Stepwise changes to a nanobody against a DUF2283 protein

The target is a bacterial DUF2283 domain-containing protein.

Target sequence: MRAKYYQEDDLLVIELVKKAYVEAEKIGSFIVHYDKNKQPVLVEILNASKLLKETSKALPTNLRQSIFSAT

Starting nanobody, numbered sequentially rather than by an antibody scheme: DVQLVESGGGLVQAGGSLGLSCAASGTISSVNTMGWYRQAPGKQREMVATSTSGGSTVYADSAKGRFTISRDNAKNTVYLQMNSLKPEDTAVYYCNYRFFDSSGDLRRYWGQGTQVTVSS

In silico complex, binder last:
């Protein structure tokens, strides 16, 4: 599983598997891409900074700092 | 690499309509996603609508019901029909082209942007 953040449009892309995708469906702030067998292969998270900020509040401070300060 | 040329922007009064188009050329992938994003002054660039080469479309909540994305795969061109325009739709609209390369890396390309201004 690979993740990449694109600052231009506040987009987090999570590659679940390395497969071609043919369909997309928006579920809230998530765009799920599927292969021809309806298996999810990639997720795009819109407005990802807001999601990360809110979910990070559930983390211990040292873990949050480690995750978001690492470059 | 991929080059994108947007057109169709301009000034329109609230409630009006405007059509955008974007043609892609260069290193074209048969499996790709094209879409429209916008960026208002002082704001983050945001997705408006996307269309996969396989025919799926997705819309931002702000665009749903007012905007329609379509594409012509033979011309590698994507279109955005914008109806019932509001002043908050004022932004630079960017065409986006993306695909997964042979290494599995997502490649993303942006156009130069076209200004859409909606006056109240």
């Amino acid at each position: 599983m690979r993740a990449k953040y694109y600052q231009e449009d506040d987009l987090l892309v999570i590659e679940l598997v390395k497969k071609a995708y043919v369909e997309a469906e928006k579920i809230g702030s998530f765009i799920v891409h599927y292969d021809k067998n309806k298996q999810p292969v990639l997720v795009e998270i819109l407005n990802a900074s807001k999601l990360l900020k809110e979910t990070s509040k559930a983390l211990p401070t040292n873990l949050r700092q480690s995750i978001f300060s690492a470059t | 690499d991929v080059q994108l040329v947007e057109s169709g922007g301009g000034l329109v009064q609230a409630g009006g309509s405007l059509g955008l188009s974007c043609a892609a050329s260069g290193t074209i992938s048969s499996v790709n996603t094209m879409g429209w994003y916008r960026q208002a002054p002082g704001k983050q660039r945001e997705m408006v609508a996307t269309s996969t080469s396989g025919g799926s479309t997705v819309y931002a909540d702000s665009a749903k019901g007012r905007f329609t994305i379509s594409r012509d795969n033979a011309k590698n061109t994507v279109y955005l029909q914008m109806n019932s325009l509001k002043p908050e739709d004022t932004a630079v609209y960017y065409c986006n082209y993306r695909f997964f390369d042979s290494s599995g890396d997502l490649r993303r390309y942006w156009g130069q942007g076209t200004q859409v201004t909606v006056s109240s």

All structures here are predicted, and every verdict on binding is computed from them rather than measured.

The binder variant with Leu106 to Tyr and Arg108 to Tyr is predicted to lose affinity. In the starting CDR3, Leu106 lies against the target's Tyr6 and Val13, while Arg108 rests on Tyr6 and forms a salt bridge with Asp9. Tyrosine cannot supply that charge, but the mutant has no reliable docking arrangement, and either change could be responsible. The starting design remains the parent sequence, the one on which further changes are made.

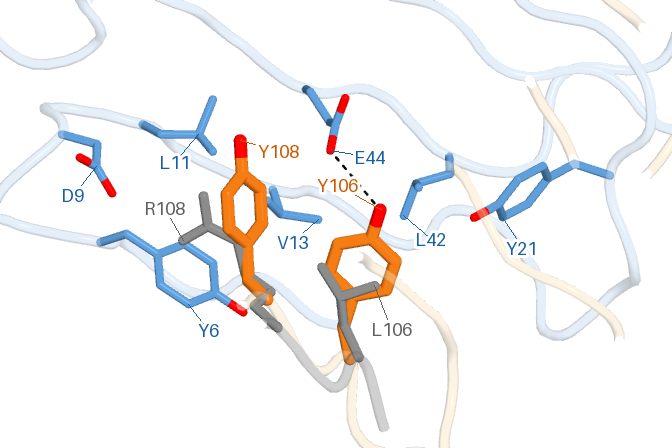
Arg108 to Tyr and Leu106 to Tyr, with old side chains in gray, new ones in orange, and target residues including Tyr6, Asp9 and Val13 in blue. Throughout, dashed lines are the polar contacts of just the one model drawn; the text goes by what most predictions agree on, which may be fewer bonds.

My guess from the modelling is that Gly104 to Asp with Arg108 to Val weakens binding. Gly104 in CDR3 only grazes the target's Arg2, Glu15 and Lys18, so an aspartate would meet mixed charges, while valine at 108 cannot pair with target Asp9. The mutant cannot be placed with confidence, and neither change is kept.

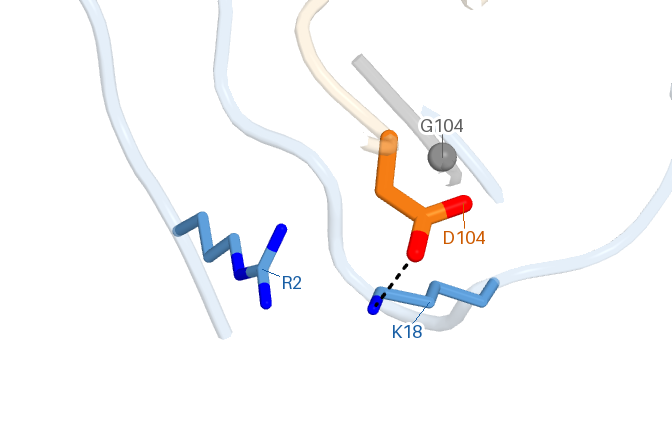
Gly104 to Asp near the target's Arg2 and Lys18.

With Arg108 to Lys alone, predicted affinity is lower than for the parent sequence. Lysine preserves the charge, yet no convincing complex emerges. I infer that charge is not enough, and that arginine's reach and flat guanidinium group suit the combined job of lying on target Tyr6 and pairing with Asp9. Arginine stays.

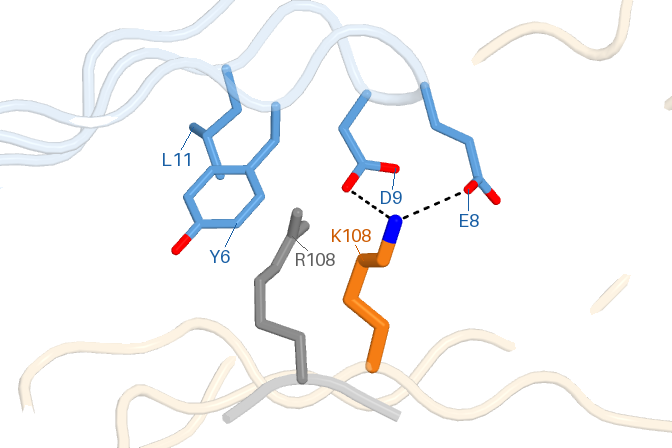
Arg108 to Lys beside the target's Tyr6, Glu8, Asp9 and Leu11.

The variant with Thr52 to Phe and Leu106 to Met is expected to keep about the same affinity. In CDR2, position 52 gives up a hydrogen bond to the backbone of target Val22 and instead packs against Ala24 and His33, perhaps an even trade. Met106 covers the target's Tyr6 and Val13 much as leucine does. The parent sequence is retained.

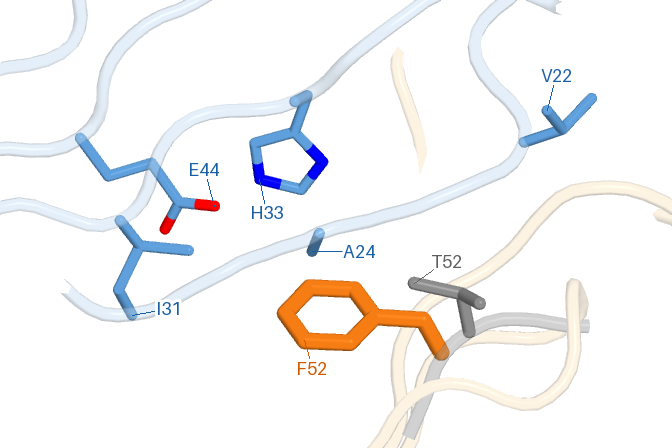
Thr52 to Phe among target residues including Val22, Ala24 and His33.

I expect Ser56 to His with Leu106 to Val to weaken binding. Ser56 in CDR2 fits against the target's Glu23 and Ala24 and hydrogen bonds to the Ala24 backbone. Histidine may be too bulky for that close approach, and valine at 106 may fall short of target Tyr6 and Val13. There is no dependable pose to check either idea, and both changes are dropped.

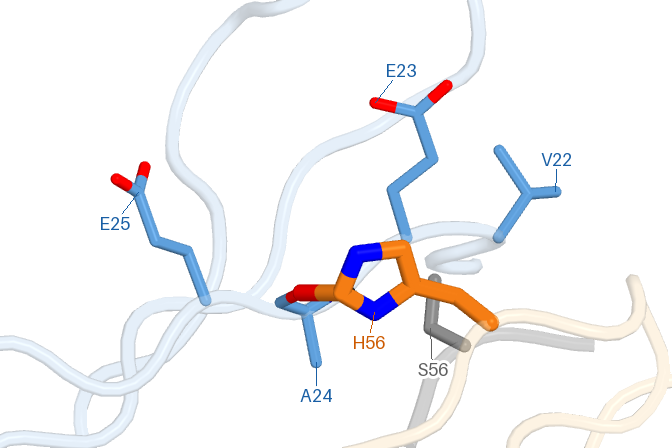
Ser56 to His alongside target residues Val22 through Glu25.

For Thr33 to Ser with Arg108 to Leu, computed affinity is lower, so the parent sequence stands. Thr33 in CDR1 hardly reaches target Tyr21, whereas Arg108 holds the salt bridge to target Asp9. The mutant's position is uncertain, but since even lysine does poorly at 108, I suspect the missing arginine.

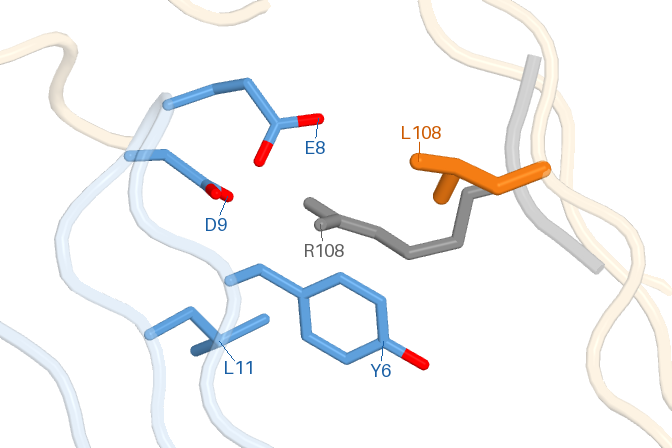
Arg108 to Leu, laid onto the parent's pose, with the target's Tyr6, Glu8, Asp9 and Leu11.

The variant carrying Val31 to Thr and Phe100 to Leu is predicted to gain affinity. In CDR1, Val31 only brushes target Tyr21, while Thr31 settles against Ala20. In CDR3, Leu100 keeps phenylalanine's contacts with the target's Tyr21 and Leu42, possibly with an easier fit. The binder's framework Gln44 also gains a hydrogen bond to the backbone of target Glu8. I cannot divide the credit, and both changes enter the parent sequence.

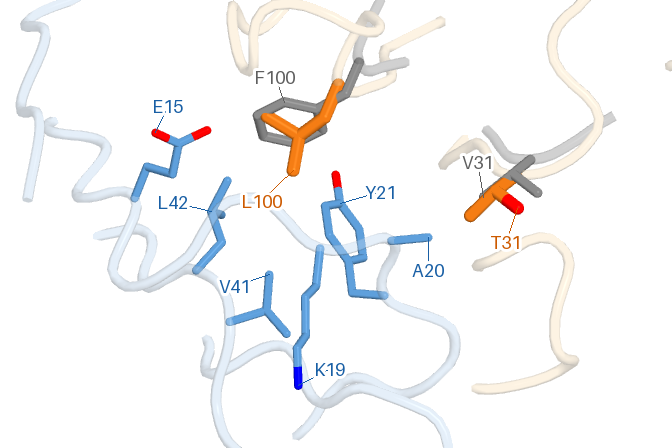
Phe100 to Leu and Val31 to Thr around target residues including Ala20, Tyr21 and Leu42.

My reading of the prediction is that Thr52 to Ile with Leu106 to Tyr leaves binding about unchanged. Ile52 exchanges the hydrogen bond to target Val22 for packing against Ala24, Lys26 and Ile31, while the binder's Ser56 and Val58 lose packing nearby. Tyr106 still covers target Tyr6 and Val13, extends to Leu42 and Glu44, and hydrogen bonds to Glu44. Neither change is kept, but the tolerance of Tyr106 here points toward position 108 as the trouble in the first mutant.

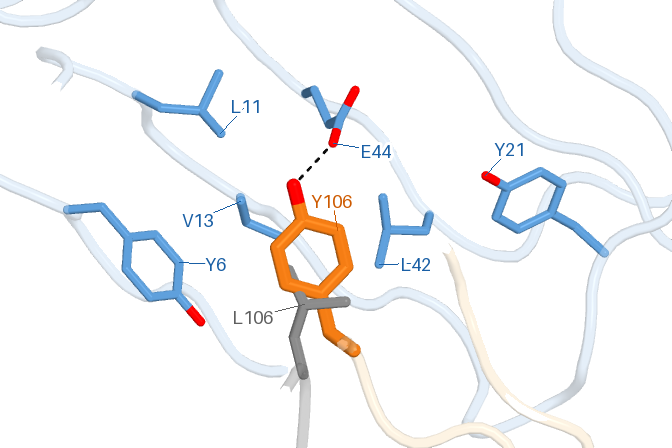
Leu106 to Tyr with target residues including Tyr6, Val13, Leu42 and Glu44.

With Thr31 to Asp, modelled affinity is similar to that of the parent sequence. Threonine's packing against target Ala20 gives way to glancing contact with Ala20, Tyr21 and Val22, and the bond from binder Gln44 to target Glu8 disappears. Neither interaction seems essential, though Thr31 stays.

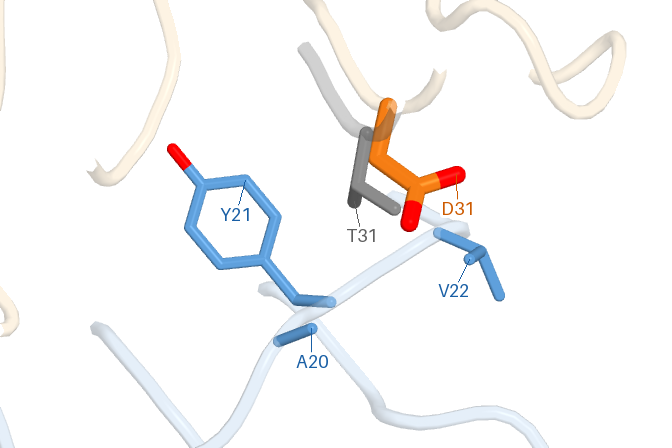
Thr31 to Asp near the target's Ala20, Tyr21 and Val22.

The variant with Gly104 to Ser and Arg108 to Pro is predicted to lose a great deal of affinity and is discarded. Gly104 has little contact to lose, but proline cannot reproduce arginine's hold on the target's Tyr6 and Asp9. It also restricts the backbone and may distort CDR3, although there is no trustworthy complex in which to see this.

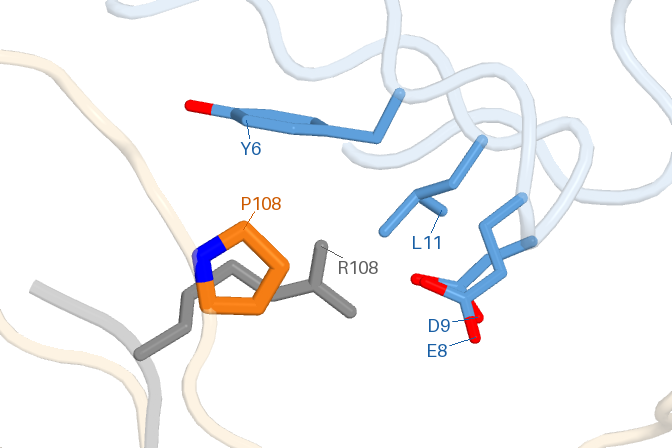
Arg108 to Pro beside the target's Tyr6, Glu8, Asp9 and Leu11.

Going by the model, Thr31 to Val with Ser56 to Met weakens binding. The restored Val31 only skims target Ala20 and Tyr21. Met56 still touches target Glu23 but loses both the packing and the backbone hydrogen bond at Ala24, which suggests that a small hydroxyl side chain suits this spot. At target Glu8, a hydrogen bond from binder Trp110 appears as the one from Gln44 goes. The parent sequence is unchanged.

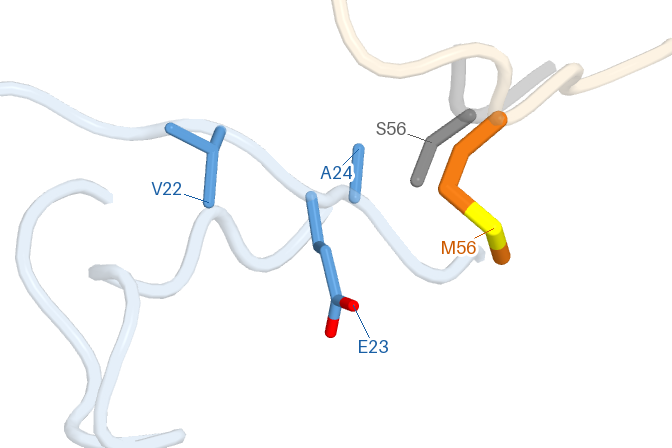
Ser56 to Met next to the target's Val22, Glu23 and Ala24.

For Gly54 to Asp with Leu100 to Phe, predicted affinity is lower, and neither is adopted. Gly54 in CDR2 sits just at the edge of target Val22, where an aspartate might be repelled by neighbouring Glu23. Phe100 undoes part of the earlier favourable pair, at the target's Tyr21 and Leu42. Without a credible pose, I cannot separate the effects.

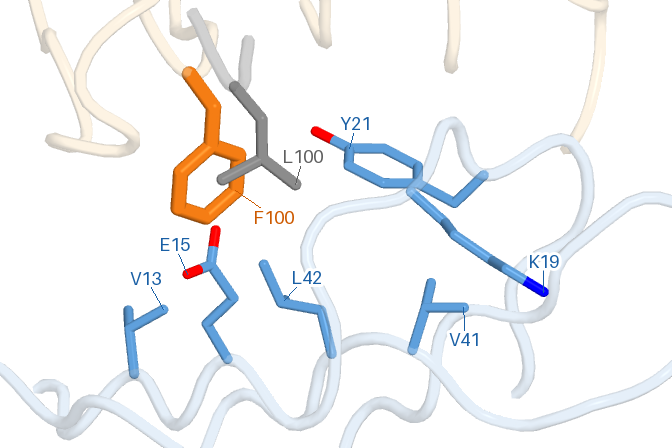
Leu100 to Phe among target residues including Tyr21, Val41 and Leu42.

The Arg98 to Asn variant is predicted to gain affinity. This CDR3 position gives up a salt bridge with target Glu44 and makes a hydrogen bond to Tyr21 instead. That exchange alone does not obviously explain the gain. Perhaps fitting a long, charged side chain here costs more in crowding and lost hydration than the salt bridge repays. Asn98 joins the parent sequence.

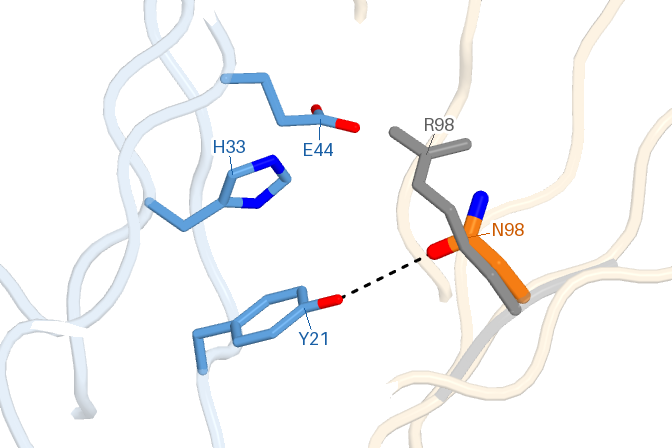
Arg98 to Asn with the target's Tyr21, His33 and Glu44.

I expect Leu100 to Tyr to weaken binding. Tyrosine contacts the same target residues, Tyr21 and Leu42, but the binder loses its hydrogen bonds from Asn98 to target Tyr21 and from Gln44 to target Glu8. A larger ring may nudge the interface out of place, which would also fit the paired mutants in which leucine fares better than phenylalanine. Leu100 stays.

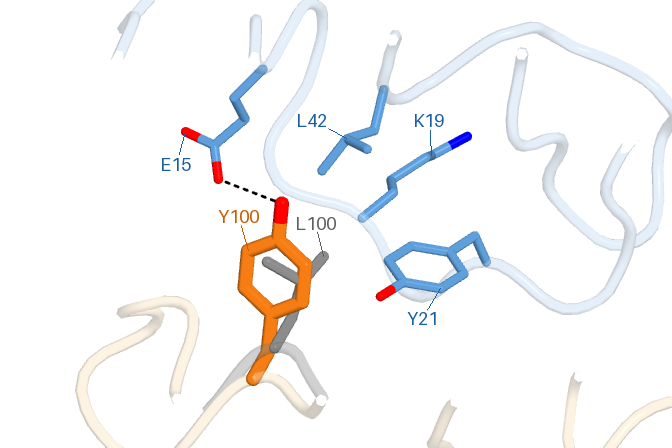
Leu100 to Tyr near the target's Glu15, Lys19, Tyr21 and Leu42.

With Ser56 to His and Val58 to Trp, computed affinity is far lower than for the parent sequence. Val58 in CDR2 nestles against the target's Ala24, Glu25, Lys26 and Ile31, right beside the hydrogen bond from binder Ser56 to the target backbone. Two large rings probably overfill this snug stretch, although the prediction gives no settled arrangement to inspect. Both are dropped.

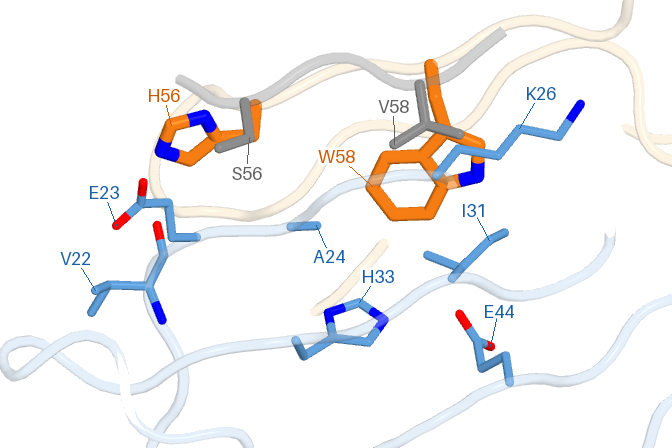
Val58 to Trp and Ser56 to His with target residues including Glu23, Ala24, Lys26 and Ile31.

The variant with Ser30 to Thr and Val58 to Ile is expected to keep roughly the same affinity. Position 30 in CDR1 has no consistent target contact either way, and Ile58 touches the same residues as valine. Elsewhere, binder Thr31 packs against target Ala20 and binder Gly54 gains a backbone hydrogen bond with target Val22. Against that, the binder's Asp61 and Asn98 lose their polar links to target Lys26 and Tyr21, respectively. These shifts may cancel, and the parent sequence stands.

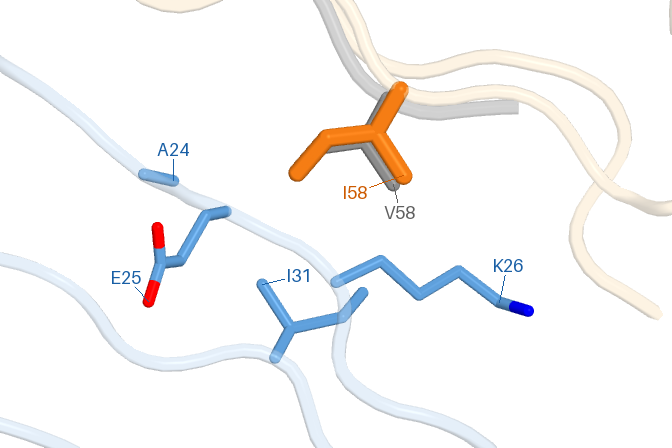
Val58 to Ile against the target's Ala24, Glu25, Lys26 and Ile31.

My guess from the modelling is that Phe99 to Leu with Gly104 to Leu strengthens binding. Neither residue at 99 engages the target consistently. Where Gly104 scarcely reaches target Glu15, Leu104 lies against Lys18 and Lys19, presumably using their hydrocarbon stems. Binder Thr31 packs against target Ala20 and Tyr21, and binder Thr33 takes over from Asn98 in hydrogen bonding to Tyr21. Leu104 offers the visible explanation, but Leu99 could help by reshaping CDR3. Both are carried forward.

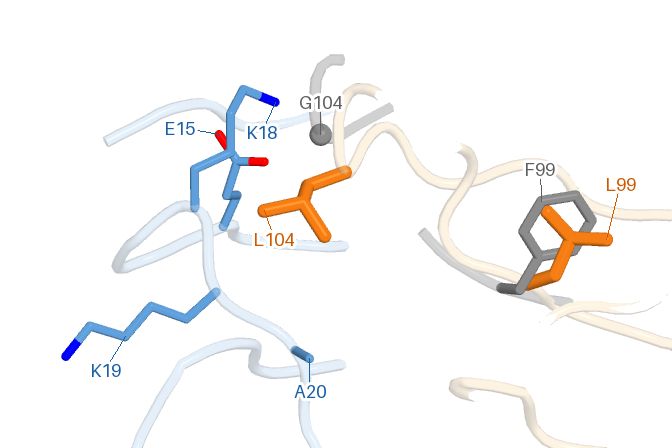
Gly104 to Leu and Phe99 to Leu with the target's Glu15, Lys18, Lys19 and Ala20.

For Arg108 to Phe, predicted affinity is far lower, and the binder has no well-defined place on the target. A phenyl ring could in principle lie on target Tyr6, but it offers Asp9 neither charge nor hydrogen bonds. Flatness alone appears no more sufficient than charge alone, and the parent sequence keeps its arginine.

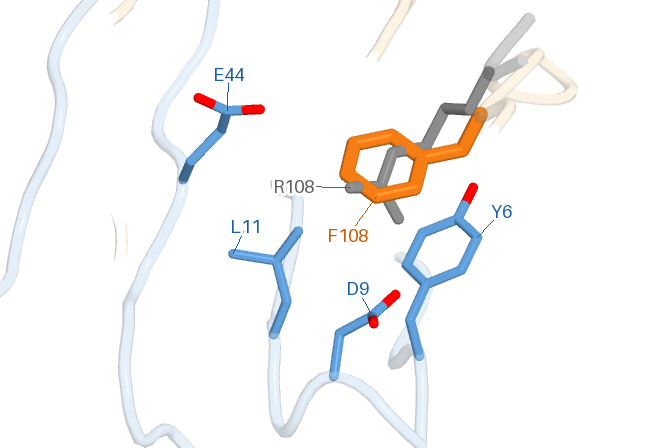
Arg108 to Phe beside the target's Tyr6, Asp9, Leu11 and Glu44.

The variant with Gly54 to Ser and Asn98 to Met is predicted to gain affinity. Ser54 turns a marginal contact with target Val22 into packing and a backbone hydrogen bond, and binder Thr52 now packs there too. Asn98 only grazes target Tyr21 and Glu44 in the parent, whereas Met98 fits against Tyr21, His33 and Glu44, apparently filling the space without burying a charge. Binder Asp105 also escapes the like charge of target Glu15, although binder Arg45 loses a salt bridge to target Asp9 and binder Ser56 its packing against target Ala24. Either change could drive the gain, and both are kept.

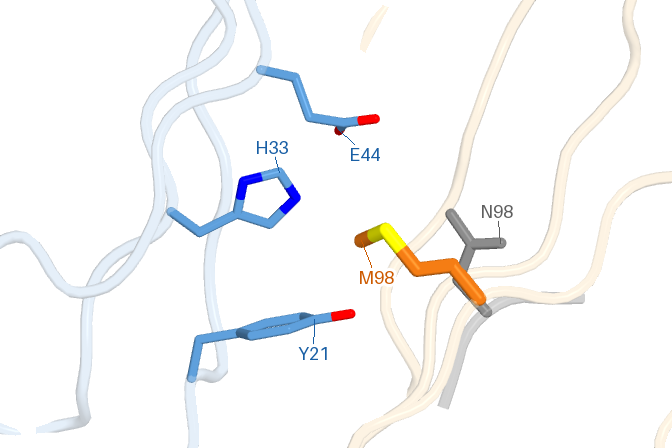
Asn98 to Met with the target's Tyr21, His33 and Glu44.

That mutant is the best design overall and is predicted to bind far better than the start, from which it differs by Val31 to Thr, Gly54 to Ser, Arg98 to Met, Phe99 to Leu, Phe100 to Leu and Gly104 to Leu.

Final sequence: DVQLVESGGGLVQAGGSLGLSCAASGTISSTNTMGWYRQAPGKQREMVATSTSSGSTVYADSAKGRFTISRDNAKNTVYLQMNSLKPEDTAVYYCNYMLLDSSLDLRRYWGQGTQVTVSS

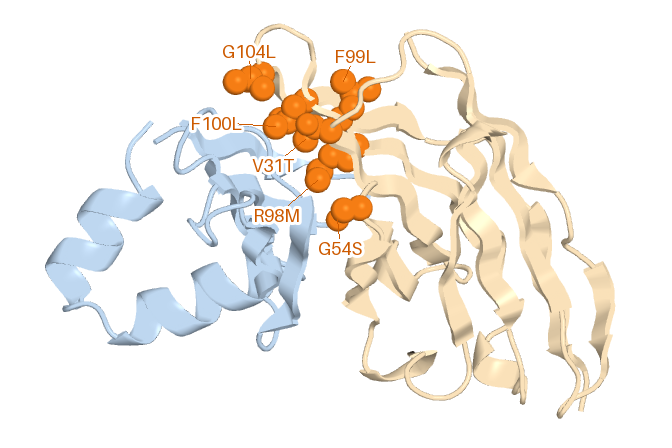
The final complex, with the target in pale blue, the binder in pale orange, and side chains that differ from the start as orange spheres.

Above all, the predictions favor arginine at binder position 108, facing the target's Tyr6 and Asp9. Every mutant lacking it fares worse, including those with lysine or phenylalanine as the only change. The binder's framework residues Tyr37, Gln44, Arg45 and Trp110 gather around the same aspartate, while its Met47 and Asp61 meet target Lys26, though none of these is tested by a change.

Around target Tyr21, the predictions favor uncharged, nonaromatic side chains: methionine at binder position 98, leucine at 100 and threonine at 31, with Leu104 nearby on the target's Lys18 and Lys19. Along target residues 22 to 26, they favor small hydroxyl groups at binder positions 54 and 56 to hydrogen bond with the backbone, and valine or isoleucine at 58. Much of this evidence comes from paired changes. Binder positions 52 and 106 accept some other hydrophobic or aromatic residues without predicted benefit. The things to avoid are replacing Arg108, keeping arginine at 98, placing an aromatic ring (especially tyrosine) at 100, and crowding 56 and 58 with large side chains.